# Nanobody substitutions at a loop and strand surface of glutathione-dependent peroxiredoxin

A glycine in a loop near the N terminus marks this site on glutathione-dependent peroxiredoxin. Having no side chain, it leaves its backbone open to a partner, amid acidic loop residues and the valines of neighbouring strands. The binder is a nanobody (VHH).

Target sequence: MAIQIGDTLPNVNLYELSDQGPVALSTESLFSDKKVVIFALPGAFTPTCSAAHVPGFVVNADKIKALGVDEIICVSVNDAWVMGAWGHQQNATALRMLGDGSADFTEAVDLVKDLTGAGMGVRSQRYALIAVDGVVTWIGIDPTGLDQSSAESVMAQL

Starting nanobody: EVQLVESGGGLVQPGGSLTLSCAASGSVSNITLMAWYRQAPGKKRELVAGILKSGPAFYADSVKGRFTISRDNAKNSVYLQMNSLRAEDTAVYYCAVIPGKFDRERHWGQGTLVTVSS

A model of the two together, with the target as the first chain:
């Protein structure tokens, strides 16, 4: 069952590229005592993700943080090397570009998108959520297109 | 062991108001989330409102603007002020808590019936 408002986010590792290579970050450490926006998408370097989803959050990052958000986190079923390279391409320094390469987070929130037919494997659905101290206070899921998970939709809920 | 005691349910006319109360007791400290859920006959239990120990509250779209959740951390109590009640608000209302940080298990009360009818 997909994660819902009022649910606690899973405690798994996500991976961020550092100048020392990939670093494992527990999601508990990422979410504890923080208000976070998480958005997720089918894949780094893919068309909608690169042309609209990430840019929307980049352009609005300052506004979102001014509304009380401590971290804006992009999650994709990609490794940290891919997410780091993509973050540089997107000039996404205001965002945390985190890899869920083993799909541990994606499976735990039950928002899997099976793209094996497109040669992409098991990936994430497109969604965005707001969480406070690890509790989901709002979630928007886009089975198709980019609407509920956009930066504009998230800001309307902050 | 957590015990939840709900009160305040009853029969009310459309447009009316009720306040639900829930007190948590037992082996609880630092309850992260206190929430109200409801279940109408033949439907799944759904979140109505939640409030974190730190203060932020959140609501289902269907009740936004009409219901207000609050909590008293010293009493481990949560309240739901329900205004502008409609027939579709008729349900058994359940108190729920998440007793620790990053706990995924909820503890439930016995429920209190709210009936909105002429």
């Amino acid at each position: 069952m997909a994660i819902q408002i009022g649910d606690t986010l899973p405690n798994v590792n996500l991976y961020e590229l550092s100048d020392q290579g990939p670093v494992a970050l527990s999601t508990e450490s990422l979410f504890s005592d923080k208000k976070v926006v998480i958005f997720a998408l089918p894949g780094a370097f893919t068309p909608t993700c690169s042309a609209a989803h990430v840019p929307g959050f980049v352009v609005n990052a300052d506004k979102i943080k001014a509304l009380g958000v401590d971290e804006i986190i992009c999650v994709s079923v990609n490794d940290a090397w891919v997410m780091g390279a993509w973050g540089h391409q997107q000039n996404a320094t205001a965002l945390r570009m985190l890899g869920d390469g083993s799909a541990d987070f994606t499976e735990a929130v039950d928002l899997v998108k099976d793209l094996t037919g497109a040669g992409m494997g098991v990936r994430s659905q497109r969604y965005a959520l707001i969480a406070v101290d690890g509790v989901v206070t709002w979630i928007g899921i886009d089975p198709t297109g980019l609407d509920q998970s956009s930066a504009e939709s998230v800001m309307a809920q902050l | 062991e957590v015990q939840l005691v709900e009160s305040g349910g009853g029969l009310v006319q459309p447009g009316g108001s009720l306040t639900l109360s829930c007190a948590a007791s037992g082996s609880v400290s630092n309850i992260t989330l206190m929430a109200w859920y409801r279940q109408a006959p033949g439907k799944k239990r759904e979140l109505v409102a939640g409030i974190l120990k730190s203060g932020p509250a959140f609501y289902a779209d269907s009740v936004k603007g009409r219901f207000t959740i609050s909590r008293d951390n010293a009493k481990n109590s949560v309240y739901l002020q329900m205004n502008s009640l409609r027939a579709e608000d008729t349900a058994v209302y359940y108190c729920a808590v998440i007793p620790g940080k990053f706990d995924r298990e909820r503890h439930w009360g016995q429920g209190t019936l709210v009936t909105v009818s002429s």

All structures and binding outcomes described here are computed, and none comes from an experiment. Residues are numbered sequentially along each chain, not by an antibody scheme.

In the starting model, binder L33, L47, L52 and F58 cover a patch formed by target I5, G6, V132, V135 and T137. CDR3 runs along the target's glycine loop and reaches its acidic D33 and D133. Each trial makes a substitution in the incumbent, the best design so far, and is compared with it.

## 1. R106->D

R106->D, in CDR3, is predicted to diminish binding sharply. The arginine forms a salt bridge with target D7 and a hydrogen bond to the G6 backbone, whereas the variant cannot be placed reliably. Aspartate lacks the donor group and would probably repel D7. The starting design remains the incumbent.

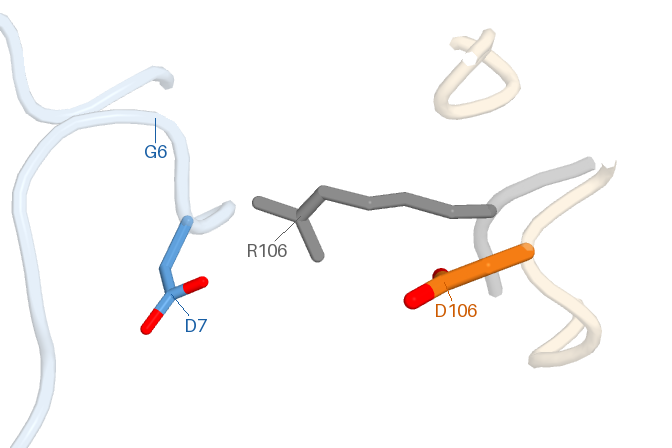
R106->D near target G6 and D7, with the variant laid onto the earlier pose, the old side chain gray, the new one orange and target residues blue. In every panel, a dashed line is a polar contact in that particular model; the discussion ignores those that don't recur across predictions.

## 2. L33->Y

For L33->Y, in CDR1, the predicted effect is strongly negative. Leucine rests against target G6, and tyrosine yields no dependable model of the complex. So close an approach to the backbone may leave too little room for an aromatic ring. L33 stays.

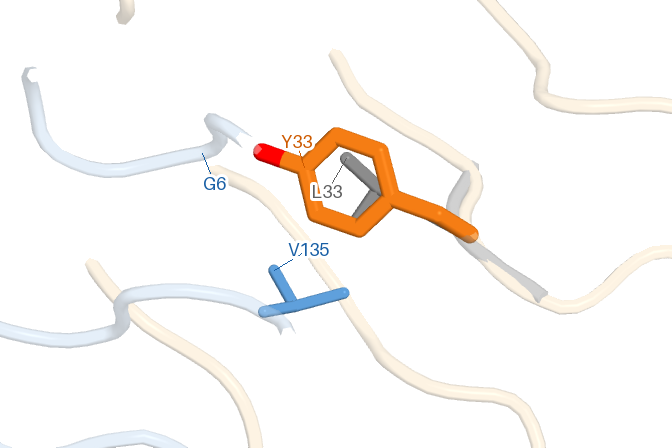
L33->Y near target G6 and V135, with the variant superimposed on the earlier pose.

## 3. P56->Y

In CDR2, P56->Y is predicted to boost binding. Proline only grazes target V132, while tyrosine lies against K35, V132 and T137 and hydrogen-bonds to K35. Its longer side chain appears to bridge a gap to the strands, offering a ring for their nonpolar atoms and a hydroxyl for polar contact. Binder K101 also gains a hydrogen bond to target S32. This variant becomes the incumbent.

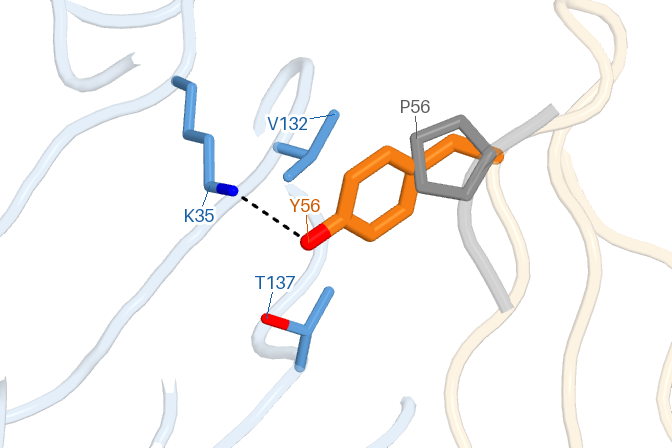
P56->Y with target K35, V132 and T137.

## 4. F58->Y

F58->Y, also in CDR2, has a large negative predicted effect. Phenylalanine spans the target's loop and strand, touching I5, G6, V135 and T137, but the tyrosine variant has no convincing placement. The only addition is a hydroxyl, which may lack either space or a polar partner in this patch. F58 is kept.

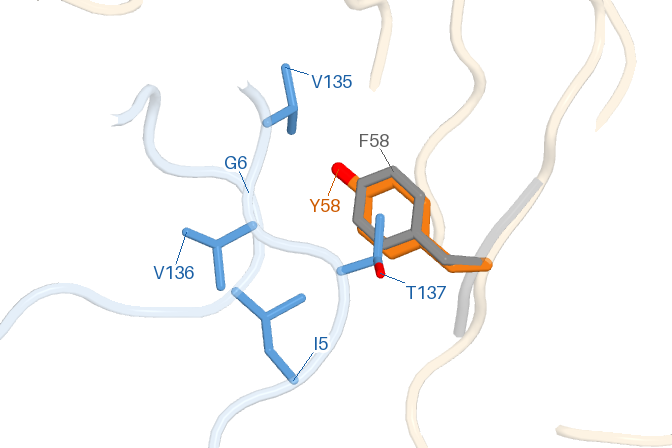
F58->Y with target I5, G6, V135, V136 and T137.

## 5. L52->F

The predicted effect of L52->F, in CDR2, is about neutral. Phenylalanine keeps leucine's contacts with target V132 and V135 and adds T137. In the binder framework, Y37 gains a hydrogen bond to the target's G6 backbone, L47 meets G6, and K44 meets M1. Meanwhile, binder Y56 and K64 lose their hydrogen bonds to target K35 and Q157, respectively, and binder F58 leaves V135. Gains and losses plausibly cancel, and the incumbent stands.

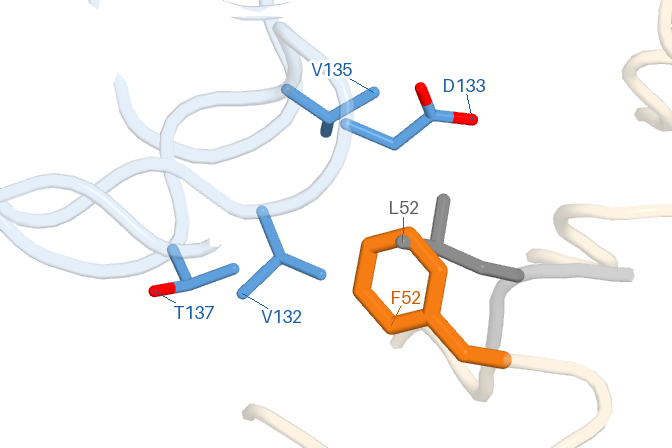
L52->F with target V132, D133, V135 and T137.

## 6. Y56->Q

Y56->Q is predicted to diminish binding greatly. Glutamine merely brushes target K35, V132 and T137, and the hydrogen bond to K35 disappears. A flexible amide seems a poor substitute for the broad ring, even though binder K44 and K101 gain contacts with target M1 and D133, respectively. The incumbent keeps Y56.

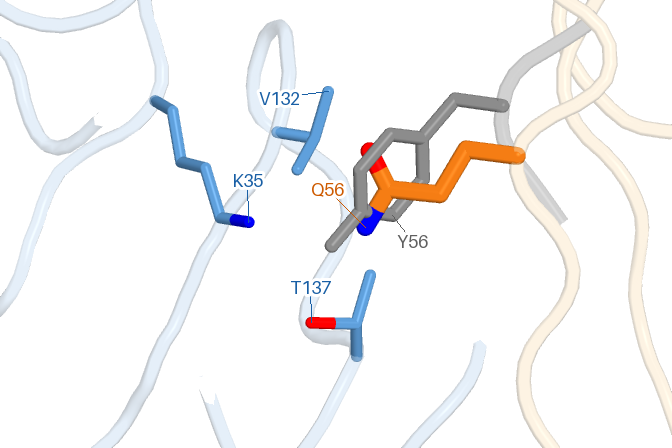
Y56->Q beside target K35, V132 and T137.

## 7. F102->V

With F102->V, in CDR3, the predicted effect is negative. Phenylalanine nestles among target T8, E28, F31, S32 and G134, whereas valine makes no lasting contact, presumably because it is too short. Binder D103 and R104 also lose their hydrogen bonds to target T8, suggesting that the ring holds this stretch of CDR3 in place. The substitution is set aside.

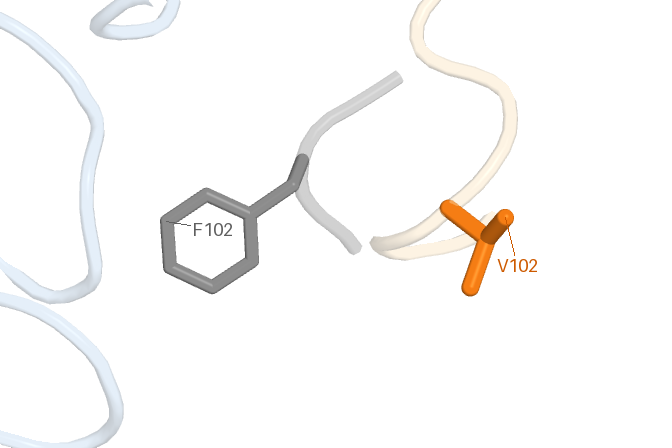
F102->V, with the previous binder laid onto the new pose.

## 8. R106->L

R106->L is predicted to diminish binding severely. The model gives no trustworthy arrangement of the chains, and leucine's side chain can reproduce neither the salt bridge to target D7 nor the hydrogen bond to G6. Since leucine is uncharged, losing these interactions appears costly even without the repulsion proposed for aspartate. The incumbent is unchanged.

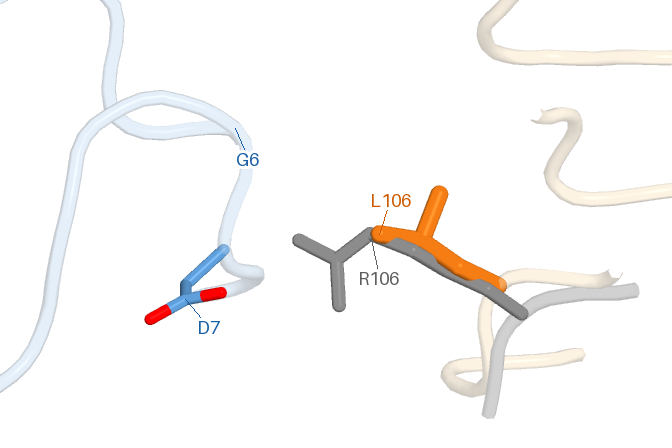
R106->L beside target G6 and D7.

## 9. F102->N

The predicted effect of F102->N is strongly negative. Like valine, asparagine gives up the ring's contacts around target F31, and binder D103 and R104 again lose their hydrogen bonds to target T8. The contacts do not explain why the penalty is larger, although a polar amide may suit this surface even less than a small hydrophobic group. F102 stays.

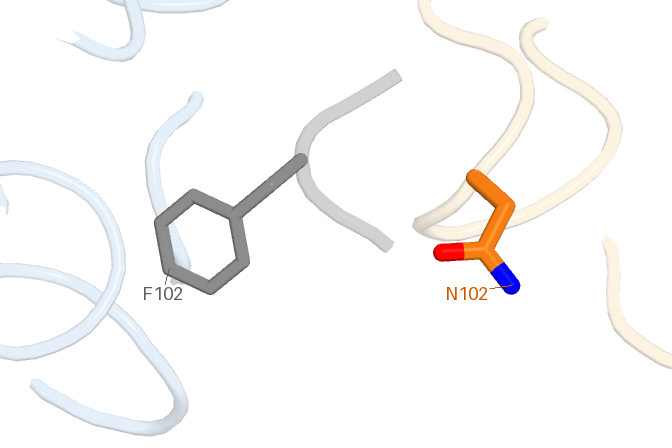
F102->N, with the previous binder superimposed on the new pose.

## 10. F58->T

F58->T is predicted to diminish binding by a wide margin. No reliable complex emerges, and threonine is probably too small to stretch from target I5 and G6 to V135 and T137 as phenylalanine does. Together with the tyrosine result, this suggests a need for a nonpolar ring of a particular size. The incumbent holds.

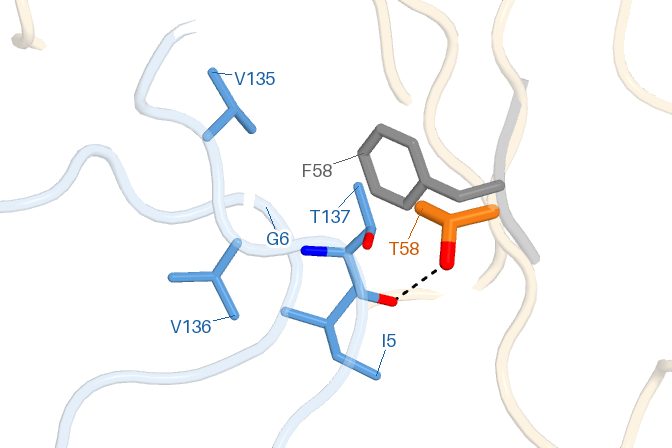
F58->T beside target I5, G6, V135, V136 and T137.

## 11. R104->L

For R104->L, in CDR3, the predicted effect is large and negative. Arginine lies against target T8 and hydrogen-bonds to its backbone, while the leucine variant's position on the target is uncertain. Leucine offers nonpolar surface but no side-chain donor, so arginine's reach and polar tip probably matter here. R104 is retained.

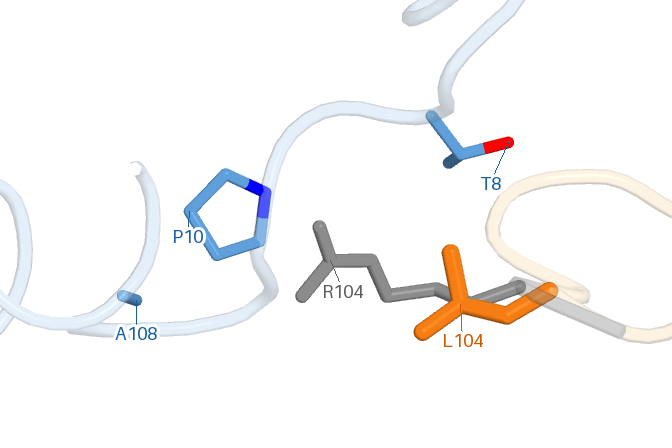
R104->L with target T8, P10 and A108.

## 12. Y56->S

Y56->S is predicted to diminish binding steeply. Of tyrosine's contacts with target K35, V132 and T137, only a faint touch on V132 survives. Serine has a hydroxyl too, but apparently cannot carry it as far as K35 or cover the strands. Y56 remains in the incumbent.

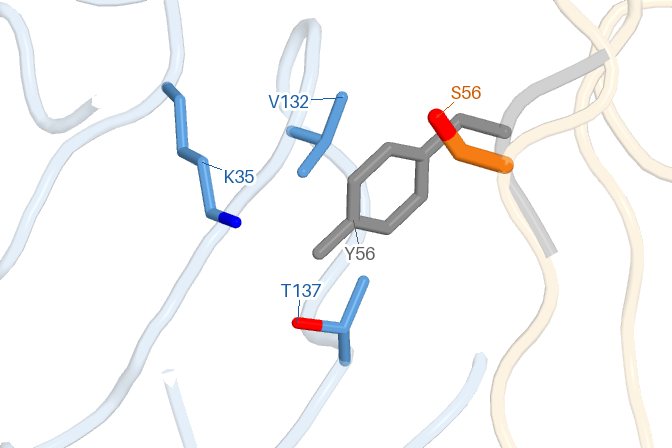
Y56->S near target K35, V132 and T137.

## 13. R106->K

R106->K is predicted to boost binding greatly. Lysine preserves both the salt bridge with target D7 and the hydrogen bond to the G6 backbone, consistent with a need for a positively charged donor. Elsewhere, binder R104 gains a hydrogen bond to the backbone of target A108, and binder K64 loses its bond to target Q157. The compact ammonium group may fit more easily than arginine's guanidinium, but the contacts alone do not account for the size of the gain. This variant, carrying Y56 and K106, becomes the incumbent.

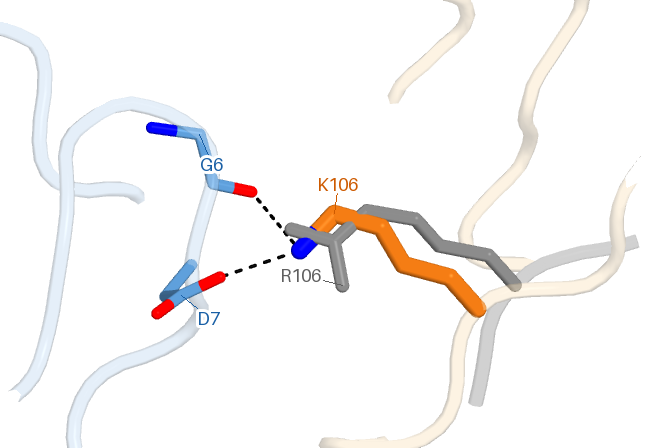
R106->K with target G6 and D7.

## 14. F58->W

F58->W has a strongly negative predicted effect. Tryptophan still touches target V135 and T137 but no longer meets I5 or G6. Binder L33 also loses target V135 and binder L47 loses I5, although R104 gains contact with target T8. The larger ring seems to disrupt the surrounding hydrophobic cluster, so F58 stays.

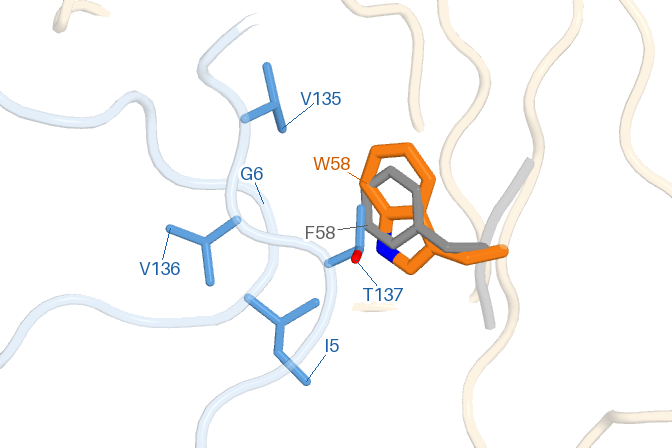
F58->W near target I5, G6, V135, V136 and T137.

## 15. I98->L

I98->L, in CDR3, is predicted to leave binding essentially unchanged. Both isomers only skim target G6 and T8, with leucine also brushing V135. Binder K64 regains its hydrogen bond to target Q157, while binder R104 trades its bond to A108 for contact with T8. Such a lightly engaged position plausibly tolerates either shape. The incumbent keeps I98.

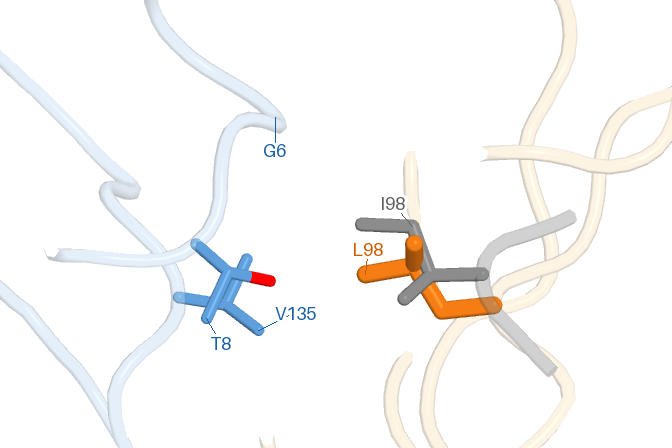
I98->L with target G6, T8 and V135.

## 16. T32->H

For T32->H, in CDR1, the predicted effect is positive. Threonine makes only glancing contact with target V135, whereas histidine rests on D133 and hydrogen-bonds to its backbone. Binder K101 also settles against D133. The imidazole probably supplies the reach and polarity needed to engage this loop. H32 is carried forward in the new incumbent.

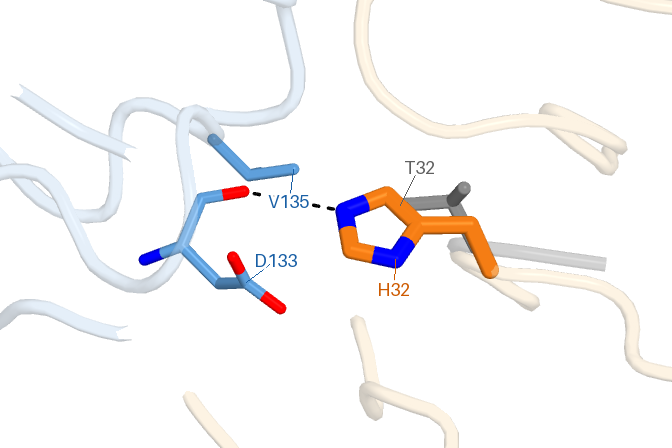
T32->H with target D133 and V135.

## 17. L52->I

L52->I has a roughly neutral predicted effect. Isoleucine covers target V132 and V135 just as leucine does, while target T8 gains contact with binder I98 and loses it with binder F102. As with phenylalanine, the valines seem to accept a different hydrophobic shape. L52 is kept.

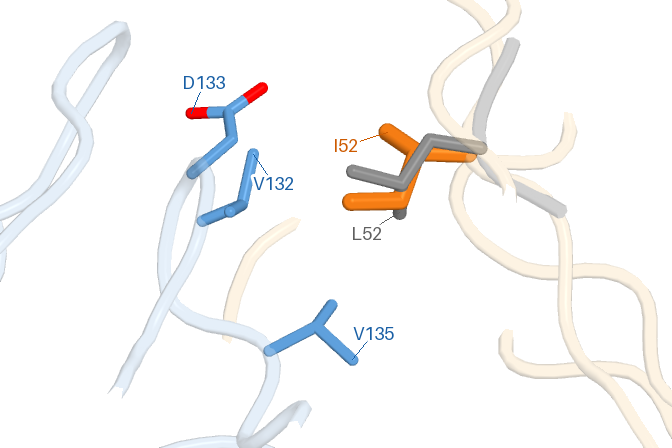
L52->I beside target V132, D133 and V135.

## The resulting design

The best design overall is that of trial 16, which carries T32->H + P56->Y + R106->K. It is predicted to bind far better than the starting nanobody, and its interface is modelled with confidence.

Final nanobody: EVQLVESGGGLVQPGGSLTLSCAASGSVSNIHLMAWYRQAPGKKRELVAGILKSGYAFYADSVKGRFTISRDNAKNSVYLQMNSLRAEDTAVYYCAVIPGKFDREKHWGQGTLVTVSS

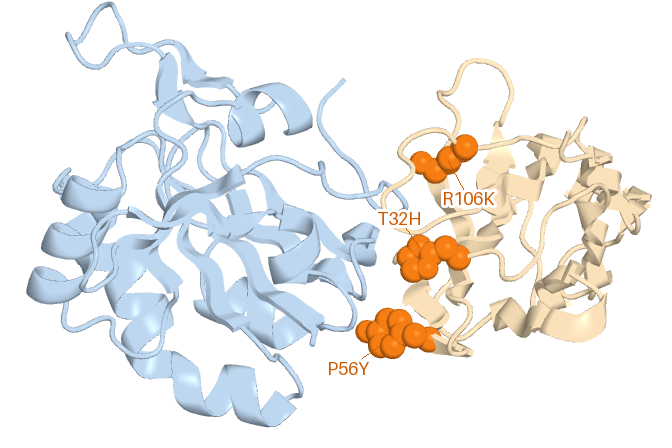
The whole final complex, with the target pale blue, the binder pale orange and the side chains that differ from the start as orange spheres.

## What this target wants from a binder

The predictions favor a closely fitted nonpolar cluster over target I5, G6 and V135. Phenylalanine is preferred at binder position 58 over tyrosine, threonine and tryptophan, and leucine at 33 over tyrosine. Position 52 accepts leucine, isoleucine or phenylalanine, and the lightly engaged position 98 accepts isoleucine or leucine.

In CDR3, they favor an aromatic anchor flanked by positive side chains. Binder F102 sits by target F31 and appears to steady the neighbouring hydrogen bonds, while binder R104 engages the backbone of target T8 and A108. Position 106 calls for a cation facing target G6 and D7, with lysine well ahead of arginine. Binder K101 pairs with target D33 and D133, although no trial tests its contribution.

Around this core, the models favor rings that both pack and hydrogen-bond: tyrosine at 56 for target K35 and V132, and histidine at 32 for target D133. They argue against extra bulk over the target's glycine, small or flexible polar replacements for the rings at 56 and 102, leucine at 104 or 106, and an acid opposite target D7.